# Antibody Fv variants against a Streptomyces tetratricopeptide repeat protein

Target, a tetratricopeptide repeat protein from Streptomyces (possibly a single domain): RRVLGEDHPDTLSTAFNLAIDLAELGRTEAARDLGEDTLARRRRVLGEDHPDTLKTARLLELLEATEDVPDIE

Starting Fv, numbered sequentially along each chain: VH: EVQLLESGGGLVQPGGSLRLSCAASGFTVSSYEMNWVRQAPGKGLEWVSSISPNSGNTYYADSLKGRFTISRDNSKNTLYLQMNSLRAEDTAVYYCARYTILGRMIWGQGTLVTVSS VL: QSVLTQPPSASGTPGQRVTISCTGTSSNIEKNPIFSWYQQLPGTAPKLLIYGDILHASGVPNRFSGSKSGTSASLAISGLRSEDFADYYCGTRDKSLHRLVFGGGTRLEIK

Backbone model:
């Protein structure tokens, strides 16, 4: 893993899961930043229609939708 | 590890009262939306009440007609449901649940409330 | 009584693929980013399977998948196994009314 590049599927899976964990801890901006970077990389490596690319895009849509909830920090 | 443990259920007469507790561990209860969801025997899931993070705004299902009160005690990291004027149709397993901003829920094991003569 | 409608039952044999539907409104399904599926095994509390239409909860196998089109959503279970015998609920959050909404549940039988 440590010898794998940033765009390796295992590295991107770790980044995706970290973005979820950050969001669940209330670190929404950090989660969004990591998710956007992960999405850009998955689009390059896997393509726009790949299931993992679609899941990453969906996570970002969720983060954007929930930012407007007034009682959630 | 996040855990929710409900207690306080039991057998009660119609018109009686009970207070349910939900002890939370692994997270701060006031930092999340907390919910009560109930399930009558052989029936589906029915939302009962919620309390918002921080400000603690409370919301209730219309069917309760003001008989139930959700609250929390941050010093004990515990959620409560005060149930008054209980009716037979309130018989159910009551679940405590934590809701997160992604729409992920974590459920407790539930506590049974039986309202019967 | 629920605005989310599920068939009361579904069935399949081991190894098959089954789908469970959840039909609602534009506001509750089509335009609602918060949409989840829950599994309730006999005698246990519900457990999250899918959130955000397609995202897996921790530890959920890839043979479970979610989809949404218009005012309808589906949970698909491929490679059906005997341990998949459970009740399945769809659920969402009504942001404007500050409440959770659940479907009526689907009992999945493995024959």
């Amino acid at each position: 893993r440590r010898v794998l590049g940033e765009d390796h599927p295992d590295t991107l899976s770790t980044a995706f899961n970290l973005a979820i964990d950050l969001a669940e801890l209330g670190r929404t901006e950090a989660a969004r930043d990591l998710g956007e970077d992960t999405l850009a990389r998955r689009r390059r490596v896997l393509g726009e229609d790949h299931p993992d690319t679609l899941k990453t895009a969906r996570l970002l849509e969720l983060l954007e939708a929930t930012e407007d909830v007034p009682d959630i920090e | 590890e996040v855990q929710l443990l409900e207690s306080g259920g039991g057998l009660v007469q119609p018109g009686g009262s009970l207070r349910l507790s939900c002890a939370a561990s692994g997270f701060t209860v006031s930092s999340y939306e907390m919910n009560w969801v109930r399930q009558a025997p052989g029936k589906g899931l029915e939302w009962v009440s919620s309390i918002s993070p921080n400000s603690g705004n409370t919301y209730y299902a219309d069917s309760l007609k003001g008989r139930f009160t959700i609250s929390r005690d941050n010093s004990k990291n515990t959620l409560y449901l005060q149930m008054n004027s209980l009716r037979a149709e309130d018989t159910a397993v009551y679940y405590c649940a934590r809701y997160t901003i992604l729409g992920r829920m974590i459920w407790g094991q539930g506590t049974l409330v039986t309202v019967s003569s | 009584q629920s605005v989310l409608t599920q068939p009361p039952s579904a069935s399949g044999t081991p190894g098959q693929r089954v789908t469970i539907s959840c039909t609602g409104t534009s506001s509750n399904i089509e335009k609602n980013p918060i949409f989840s599926w829950y599994q309730q095994l006999p005698g246990t509390a519900p457990k999250l399977l899918i959130y955000g239409d397609i995202l897996h909860a921790s530890g959920v196998p890839n043979r479970f998948s979610g989809s949404k089109s218009g005012t309808s959503a589906s949970l698909a279970i491929s490679g059906l196994r005997s341990e998949d015998f459970a009740d399945y609920y769809c659920g969402t959050r009504d942001k404007s009314l500050h409440r959770l909404v659940f479907g009526g549940g689907t009992r999945l039988e493995i024959k």

All structures and binding effects here are predicted, not measured.

1. VH p.Thr100His replaces a CDR-H3 threonine that packs and hydrogen-bonds with target Glu24. Its predicted effect on binding is negligible. Histidine still rests on Glu24 and bonds to the backbone of target Ala23 and Glu24, but VH Leu102 loses Ala23, perhaps offsetting this.

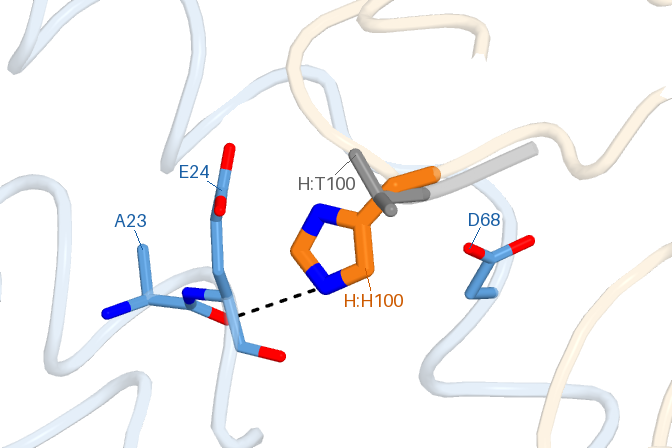
VH p.Thr100His beside target Ala23, Glu24 and Asp68, with the old side chain gray, the new one orange and the target's residues blue. Here and below, any dashes link polar atoms that lie close in one sampled model; only those that persist from model to model count as bonds in the text.

2. VH p.Ser52Gly removes a CDR-H2 side chain that packs and hydrogen-bonds with target Asp71. When it is modeled, the complex is essentially unaffected. Glycine makes no lasting contact, so the serine's bond seems dispensable.

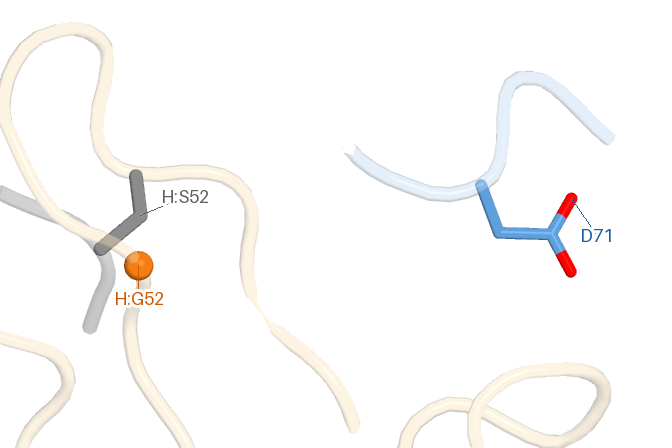
VH p.Ser52Gly near target Asp71.

3. VL p.Leu55Glu puts an acid in place of a CDR-L2 leucine lying against target Lys55. The variant gives a large loss in predicted affinity. No reliable binding geometry emerges, so any explanation is tentative, but the site may need a nonpolar side chain despite the lysine's charge.

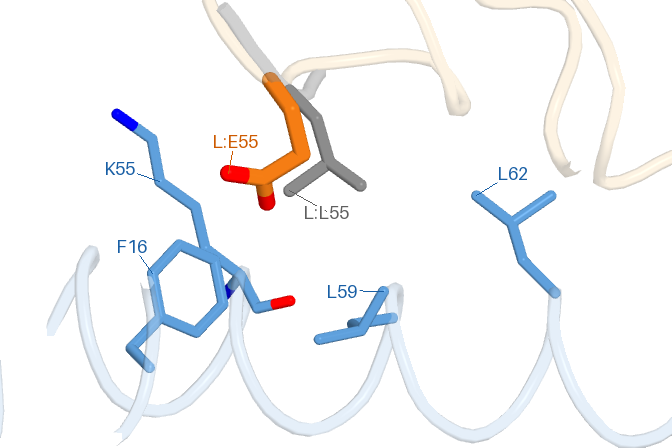
VL p.Leu55Glu, laid onto the earlier design's pose, near target Phe16, Lys55, Leu59 and Leu62.

4. VH p.Ser55Phe replaces another serine hydrogen-bonded to target Asp71. The prediction is neutral. Phenylalanine finds no steady partner, suggesting that this position contributes little.

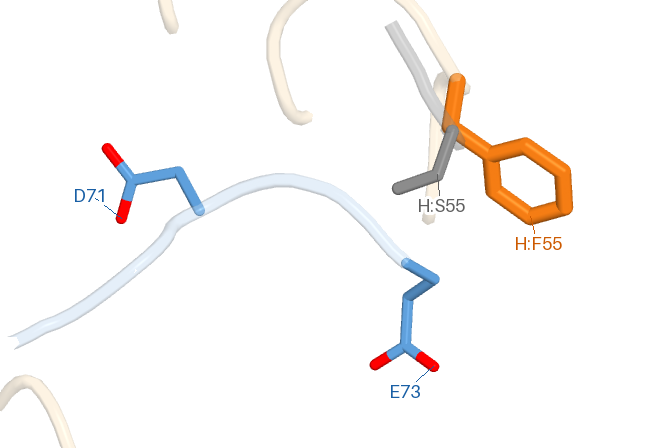
VH p.Ser55Phe near target Asp71 and Glu73.

5. VH p.Leu102Ser comes with VL p.Ile54Leu. The VH leucine packs against target Ala23, Glu24, Leu59 and Leu63, and the VL isoleucine against target Lys55 and Arg58. The modeled complex is destabilized. VL Leu54 keeps both partners, whereas VH Ser102 only grazes the target. Lost hydrophobic packing is the likelier cause, though neither replacement is tested alone.

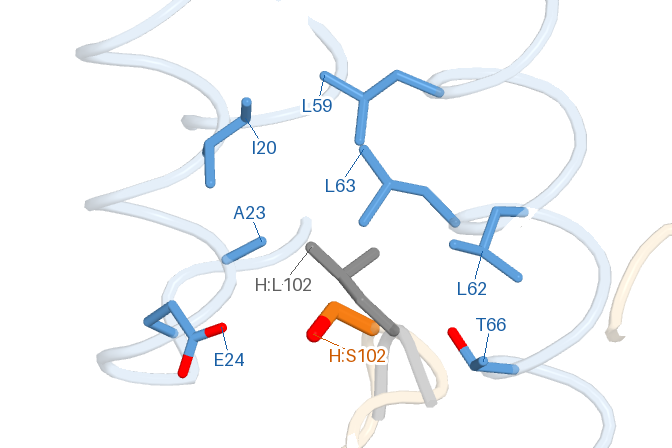
VH p.Leu102Ser among target Ala23, Glu24, Leu59 and Leu63.

6. VL p.Ile34Arg replaces a CDR-L1 isoleucine that only brushes target Leu62 and Thr66. Predicted affinity rises, and this variant becomes the running best. Arginine hydrogen-bonds to the backbone of target Leu62 and Ala65 and packs against Ala65 and Val69. Its length and guanidinium group probably let it reach carbonyl oxygens at the helix end.

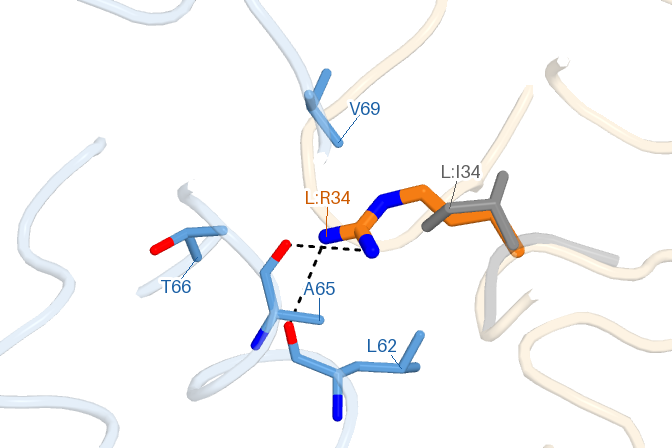
VL p.Ile34Arg beside target Leu62, Ala65, Thr66 and Val69.

7. VH p.Thr100Ser and VL p.Arg93Tyr alter the residues touching target Glu24 and Pro70, respectively. Together they have no clear predicted effect, and neither is kept. Serine preserves the Glu24 hydrogen bond without the packing, and tyrosine makes no steady contact. Both lost contacts appear minor here.

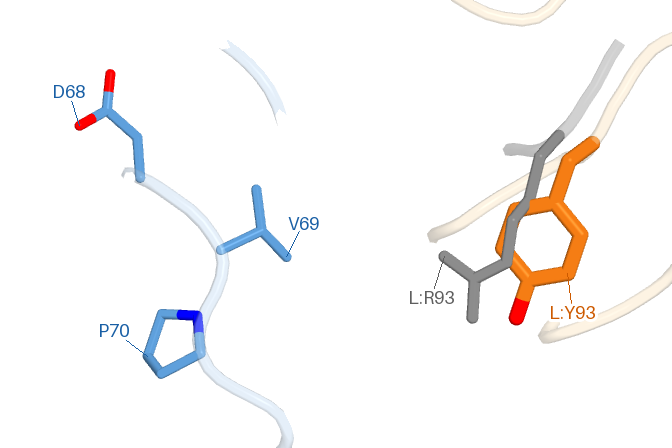
VL p.Arg93Tyr near target Asp68, Val69 and Pro70.

8. VH p.Tyr59Trp enlarges a residue with no regular target contact, while VL p.Leu55Ser shrinks one now packed against target Lys55, Arg58 and Leu59. In the model, the complex is destabilized. Tryptophan reaches target Pro70 and VH Ile101 gains Ala23, but serine scarcely meets Lys55. Losing the leucine's packing plausibly outweighs those additions, consistent with variant 3.

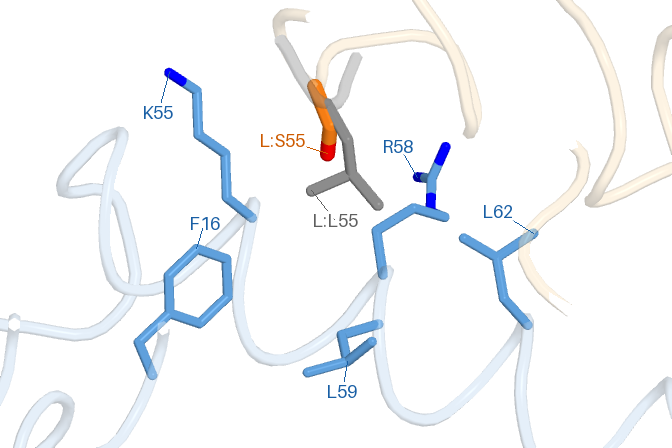
VL p.Leu55Ser near target Lys55, Arg58 and Leu59.

9. VH p.Ser55Lys and VH p.Asn57Thr replace two residues that only skim target Asp71 in the running best. Predicted affinity stays level. Neither new side chain engages the target, so a positive charge near this acidic stretch evidently does not guarantee a salt bridge.

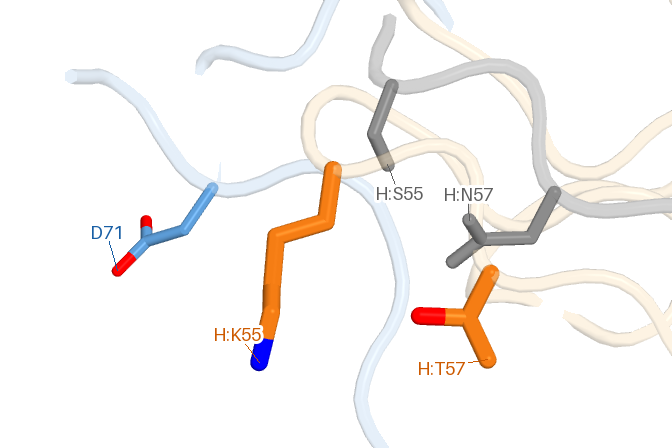
VH p.Ser55Lys and VH p.Asn57Thr near target Asp71.

10. VH p.Tyr32Val removes a hydrogen-bond donor to the backbone of target Glu24, and VL p.Asp53Thr removes an acid that packs and forms a salt bridge with target Arg58. The pair is predicted to be neutral. Valine loses contact, while threonine hydrogen-bonds to Arg58, which may partly substitute for the charge pair.

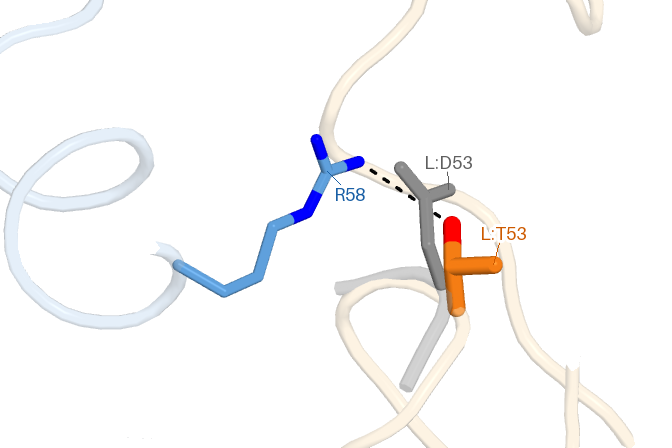
VL p.Asp53Thr beside target Arg58.

11. VH p.Thr100Ser returns at the target Glu24 contact, now with VL p.His98Asn, which replaces a CDR-L3 histidine resting on target Pro70. The modeled complex is stabilized, and both replacements enter the running best. Serine keeps the Glu24 bond, and asparagine hardly reaches Pro70. Elsewhere, VH Asn54 gains a bond to the backbone of target Ile72, and VH Ser55 packs against Asp71. Better seating of CDR-H2 may explain the gain, but neither replacement can be credited alone.

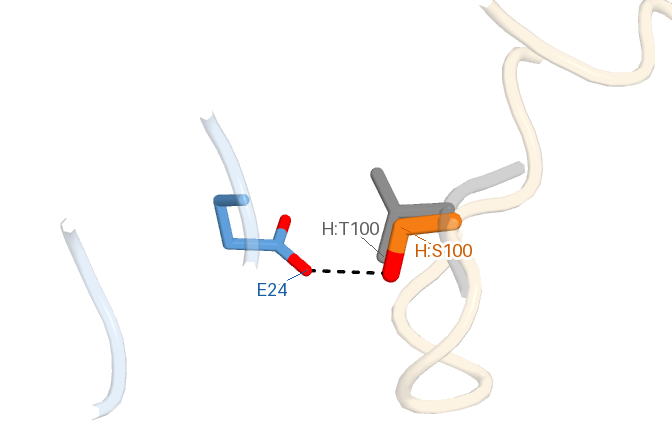
VH p.Thr100Ser beside target Glu24.

12. VL p.Leu55Trp is combined with VL p.Arg93Pro. The leucine packs against target Lys55 and Arg58, while the arginine now bonds to the backbone of target Asp68 and lies against Val69 and Pro70. Predicted affinity falls sharply. Tryptophan additionally reaches target Ile20, Leu59 and Leu62, but proline makes no steady contact. VH Pro53 and Asn54 lose contacts with target Asp71 or Ile72, and VL Lys68 approaches the like-charged target Arg58. The bulky ring may displace the Fv, or proline may distort CDR-L3.

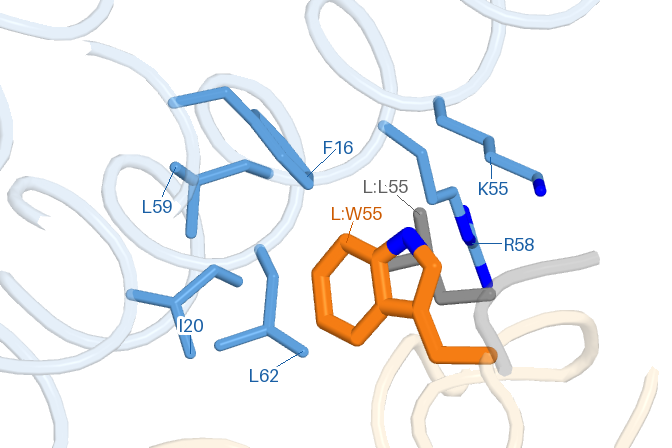
VL p.Leu55Trp among target Ile20, Lys55, Arg58, Leu59 and Leu62.

13. VH p.Ile101Trp replaces a residue touching target Ile72. Alongside it, VL p.Arg34Phe removes the arginine that bonds to the backbone of target Leu62 and Ala65 and now also pairs with Asp68. The prediction is unfavorable. Tryptophan contacts target Gly26 and Thr66, phenylalanine packs against Leu62 and Ala65, and CDR-H2 loses contacts with Asp71 and Ile72. Aromatic packing probably cannot make up for the arginine's polar bonds, although tryptophan may share the blame.

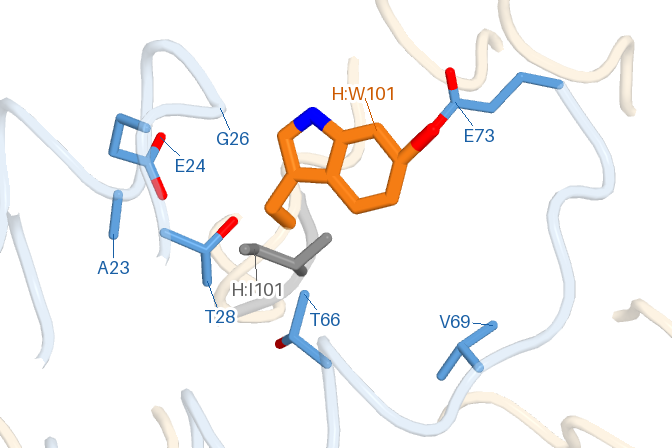
VH p.Ile101Trp near target Gly26, Thr66 and Val69.

14. VH p.Asn54Arg replaces an asparagine bonded to the backbone of target Asp71 and Ile72, and VL p.Arg34Ile restores the starting residue in place of the arginine holding target Leu62, Ala65, Asp68 and Val69. The modeled complex is strongly destabilized. VH Arg54 packs against target Glu73, VL Ile34 merely grazes Leu62, and VH Ser52 loses Asp71. Given variant 6, the reversion is the likelier cause.

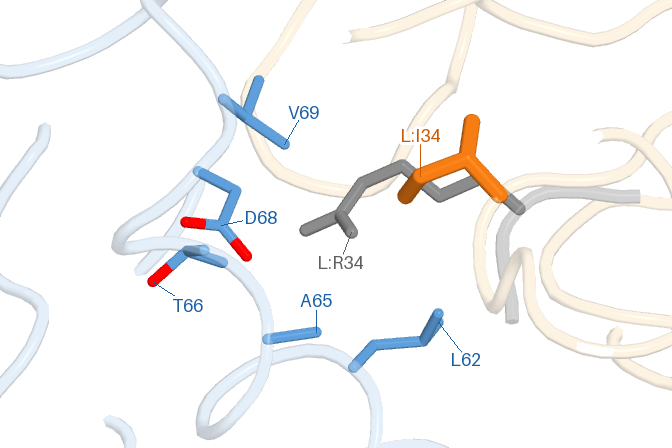
VL p.Arg34Ile near target Leu62, Ala65, Asp68 and Val69.

15. VH p.Asn54Arg alone removes the same backbone bonds to target Asp71 and Ile72. Predicted affinity is about unchanged. Arginine again rests on target Glu73, and the design tolerates a few lost contacts elsewhere. This points to the VL reversion as the main source of the loss in variant 14.

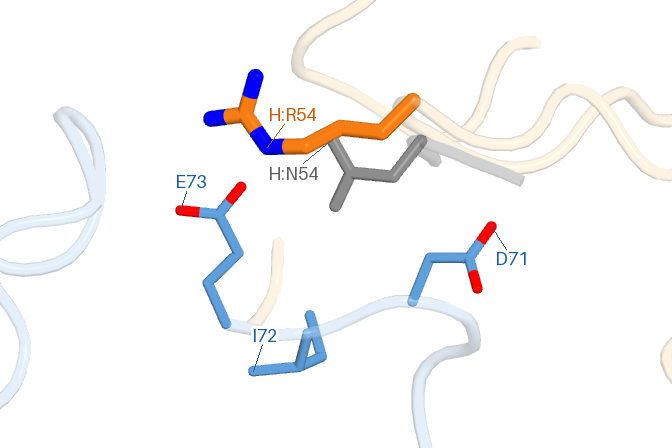
VH p.Asn54Arg near target Asp71, Ile72 and Glu73.

16. VH p.Ser100Gly removes the hydroxyl bonded to target Glu24, and VL p.Arg34Lys changes the basic residue spanning target Leu62, Ala65, Asp68 and Val69. The predicted effect is neutral, and the running best stands. The Fv shifts position, glycine hardly touches Glu24, and lysine forms a salt bridge with target Asp71 instead. VH Glu33 and Ser52 pick up target Ile72. A positive charge at VL 34 may thus serve in more than one arrangement.

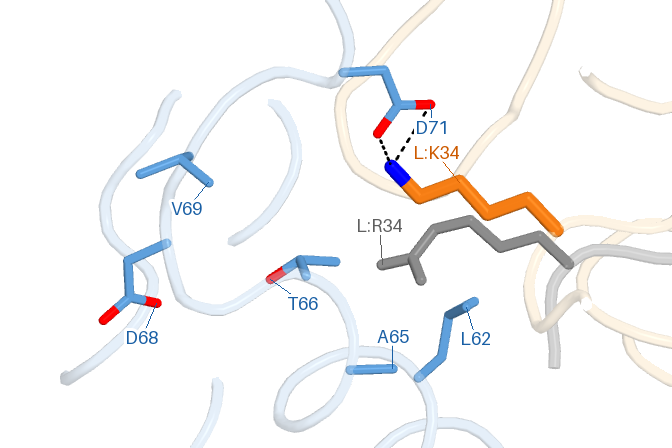
VL p.Arg34Lys near target Ala65, Asp68, Val69 and Asp71.

17. VH p.Arg104Gln replaces an arginine now only packed against target Glu24, and VL p.Pro33Ile replaces a proline in glancing contact with target Leu62, Ala65 and Asp68. The modeled complex is stabilized, and both are carried forward. Glutamine stays against Glu24, while isoleucine packs against target Arg58, Glu61 and Leu62. VH Tyr99 gains target Val69, and VL Arg34 trades packing on Ala65 for Leu62 and Asp68. Fuller coverage of the helix is a plausible cause, though the two replacements are not separated.

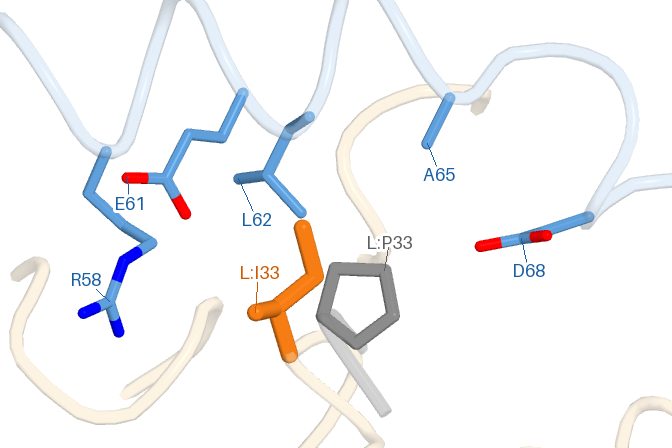
VL p.Pro33Ile beside target Arg58, Glu61 and Leu62.

Variant 17 is the best overall, with a confidently modeled interface and predicted binding far better than at the start. It carries VH p.Thr100Ser and p.Arg104Gln, and VL p.Pro33Ile, p.Ile34Arg and p.His98Asn.

Final Fv: VH: EVQLLESGGGLVQPGGSLRLSCAASGFTVSSYEMNWVRQAPGKGLEWVSSISPNSGNTYYADSLKGRFTISRDNSKNTLYLQMNSLRAEDTAVYYCARYSILGQMIWGQGTLVTVSS VL: QSVLTQPPSASGTPGQRVTISCTGTSSNIEKNIRFSWYQQLPGTAPKLLIYGDILHASGVPNRFSGSKSGTSASLAISGLRSEDFADYYCGTRDKSLNRLVFGGGTRLEIK

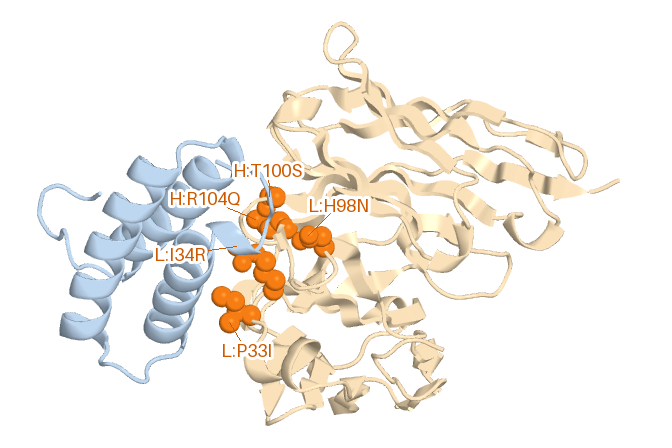
The final complex, with the target pale blue, the Fv pale orange and side chains that differ from the start as orange spheres.

The predictions favor a binder that covers the target's helices with aliphatic side chains. VH Leu102 sits against target Ile20, Ala23, Leu59, Leu62 and Leu63, VL Leu55 against target Lys55 and Arg58, and VL Ile33 against target Arg58, Glu61 and Leu62. They also favor a long, basic residue at VL 34. Arginine there, the only replacement shown to help on its own, reaches the backbone of target Leu62 and Ala65 and the carboxylate of Asp68.

The polar contacts are more forgiving. VH 100 near target Glu24, VL 53 near target Arg58 and the tested CDR-H2 positions along target Asp71 to Glu73 accept replacements with little predicted change.

The predictions argue against an acid at VL 55. With less certainty, because these changes come in pairs, they also disfavor serine or tryptophan there, serine at VH 102, proline at VL 93 and nonpolar residues at VL 34. Extra contacts from a large aromatic ring are not in themselves a sign of better predicted binding.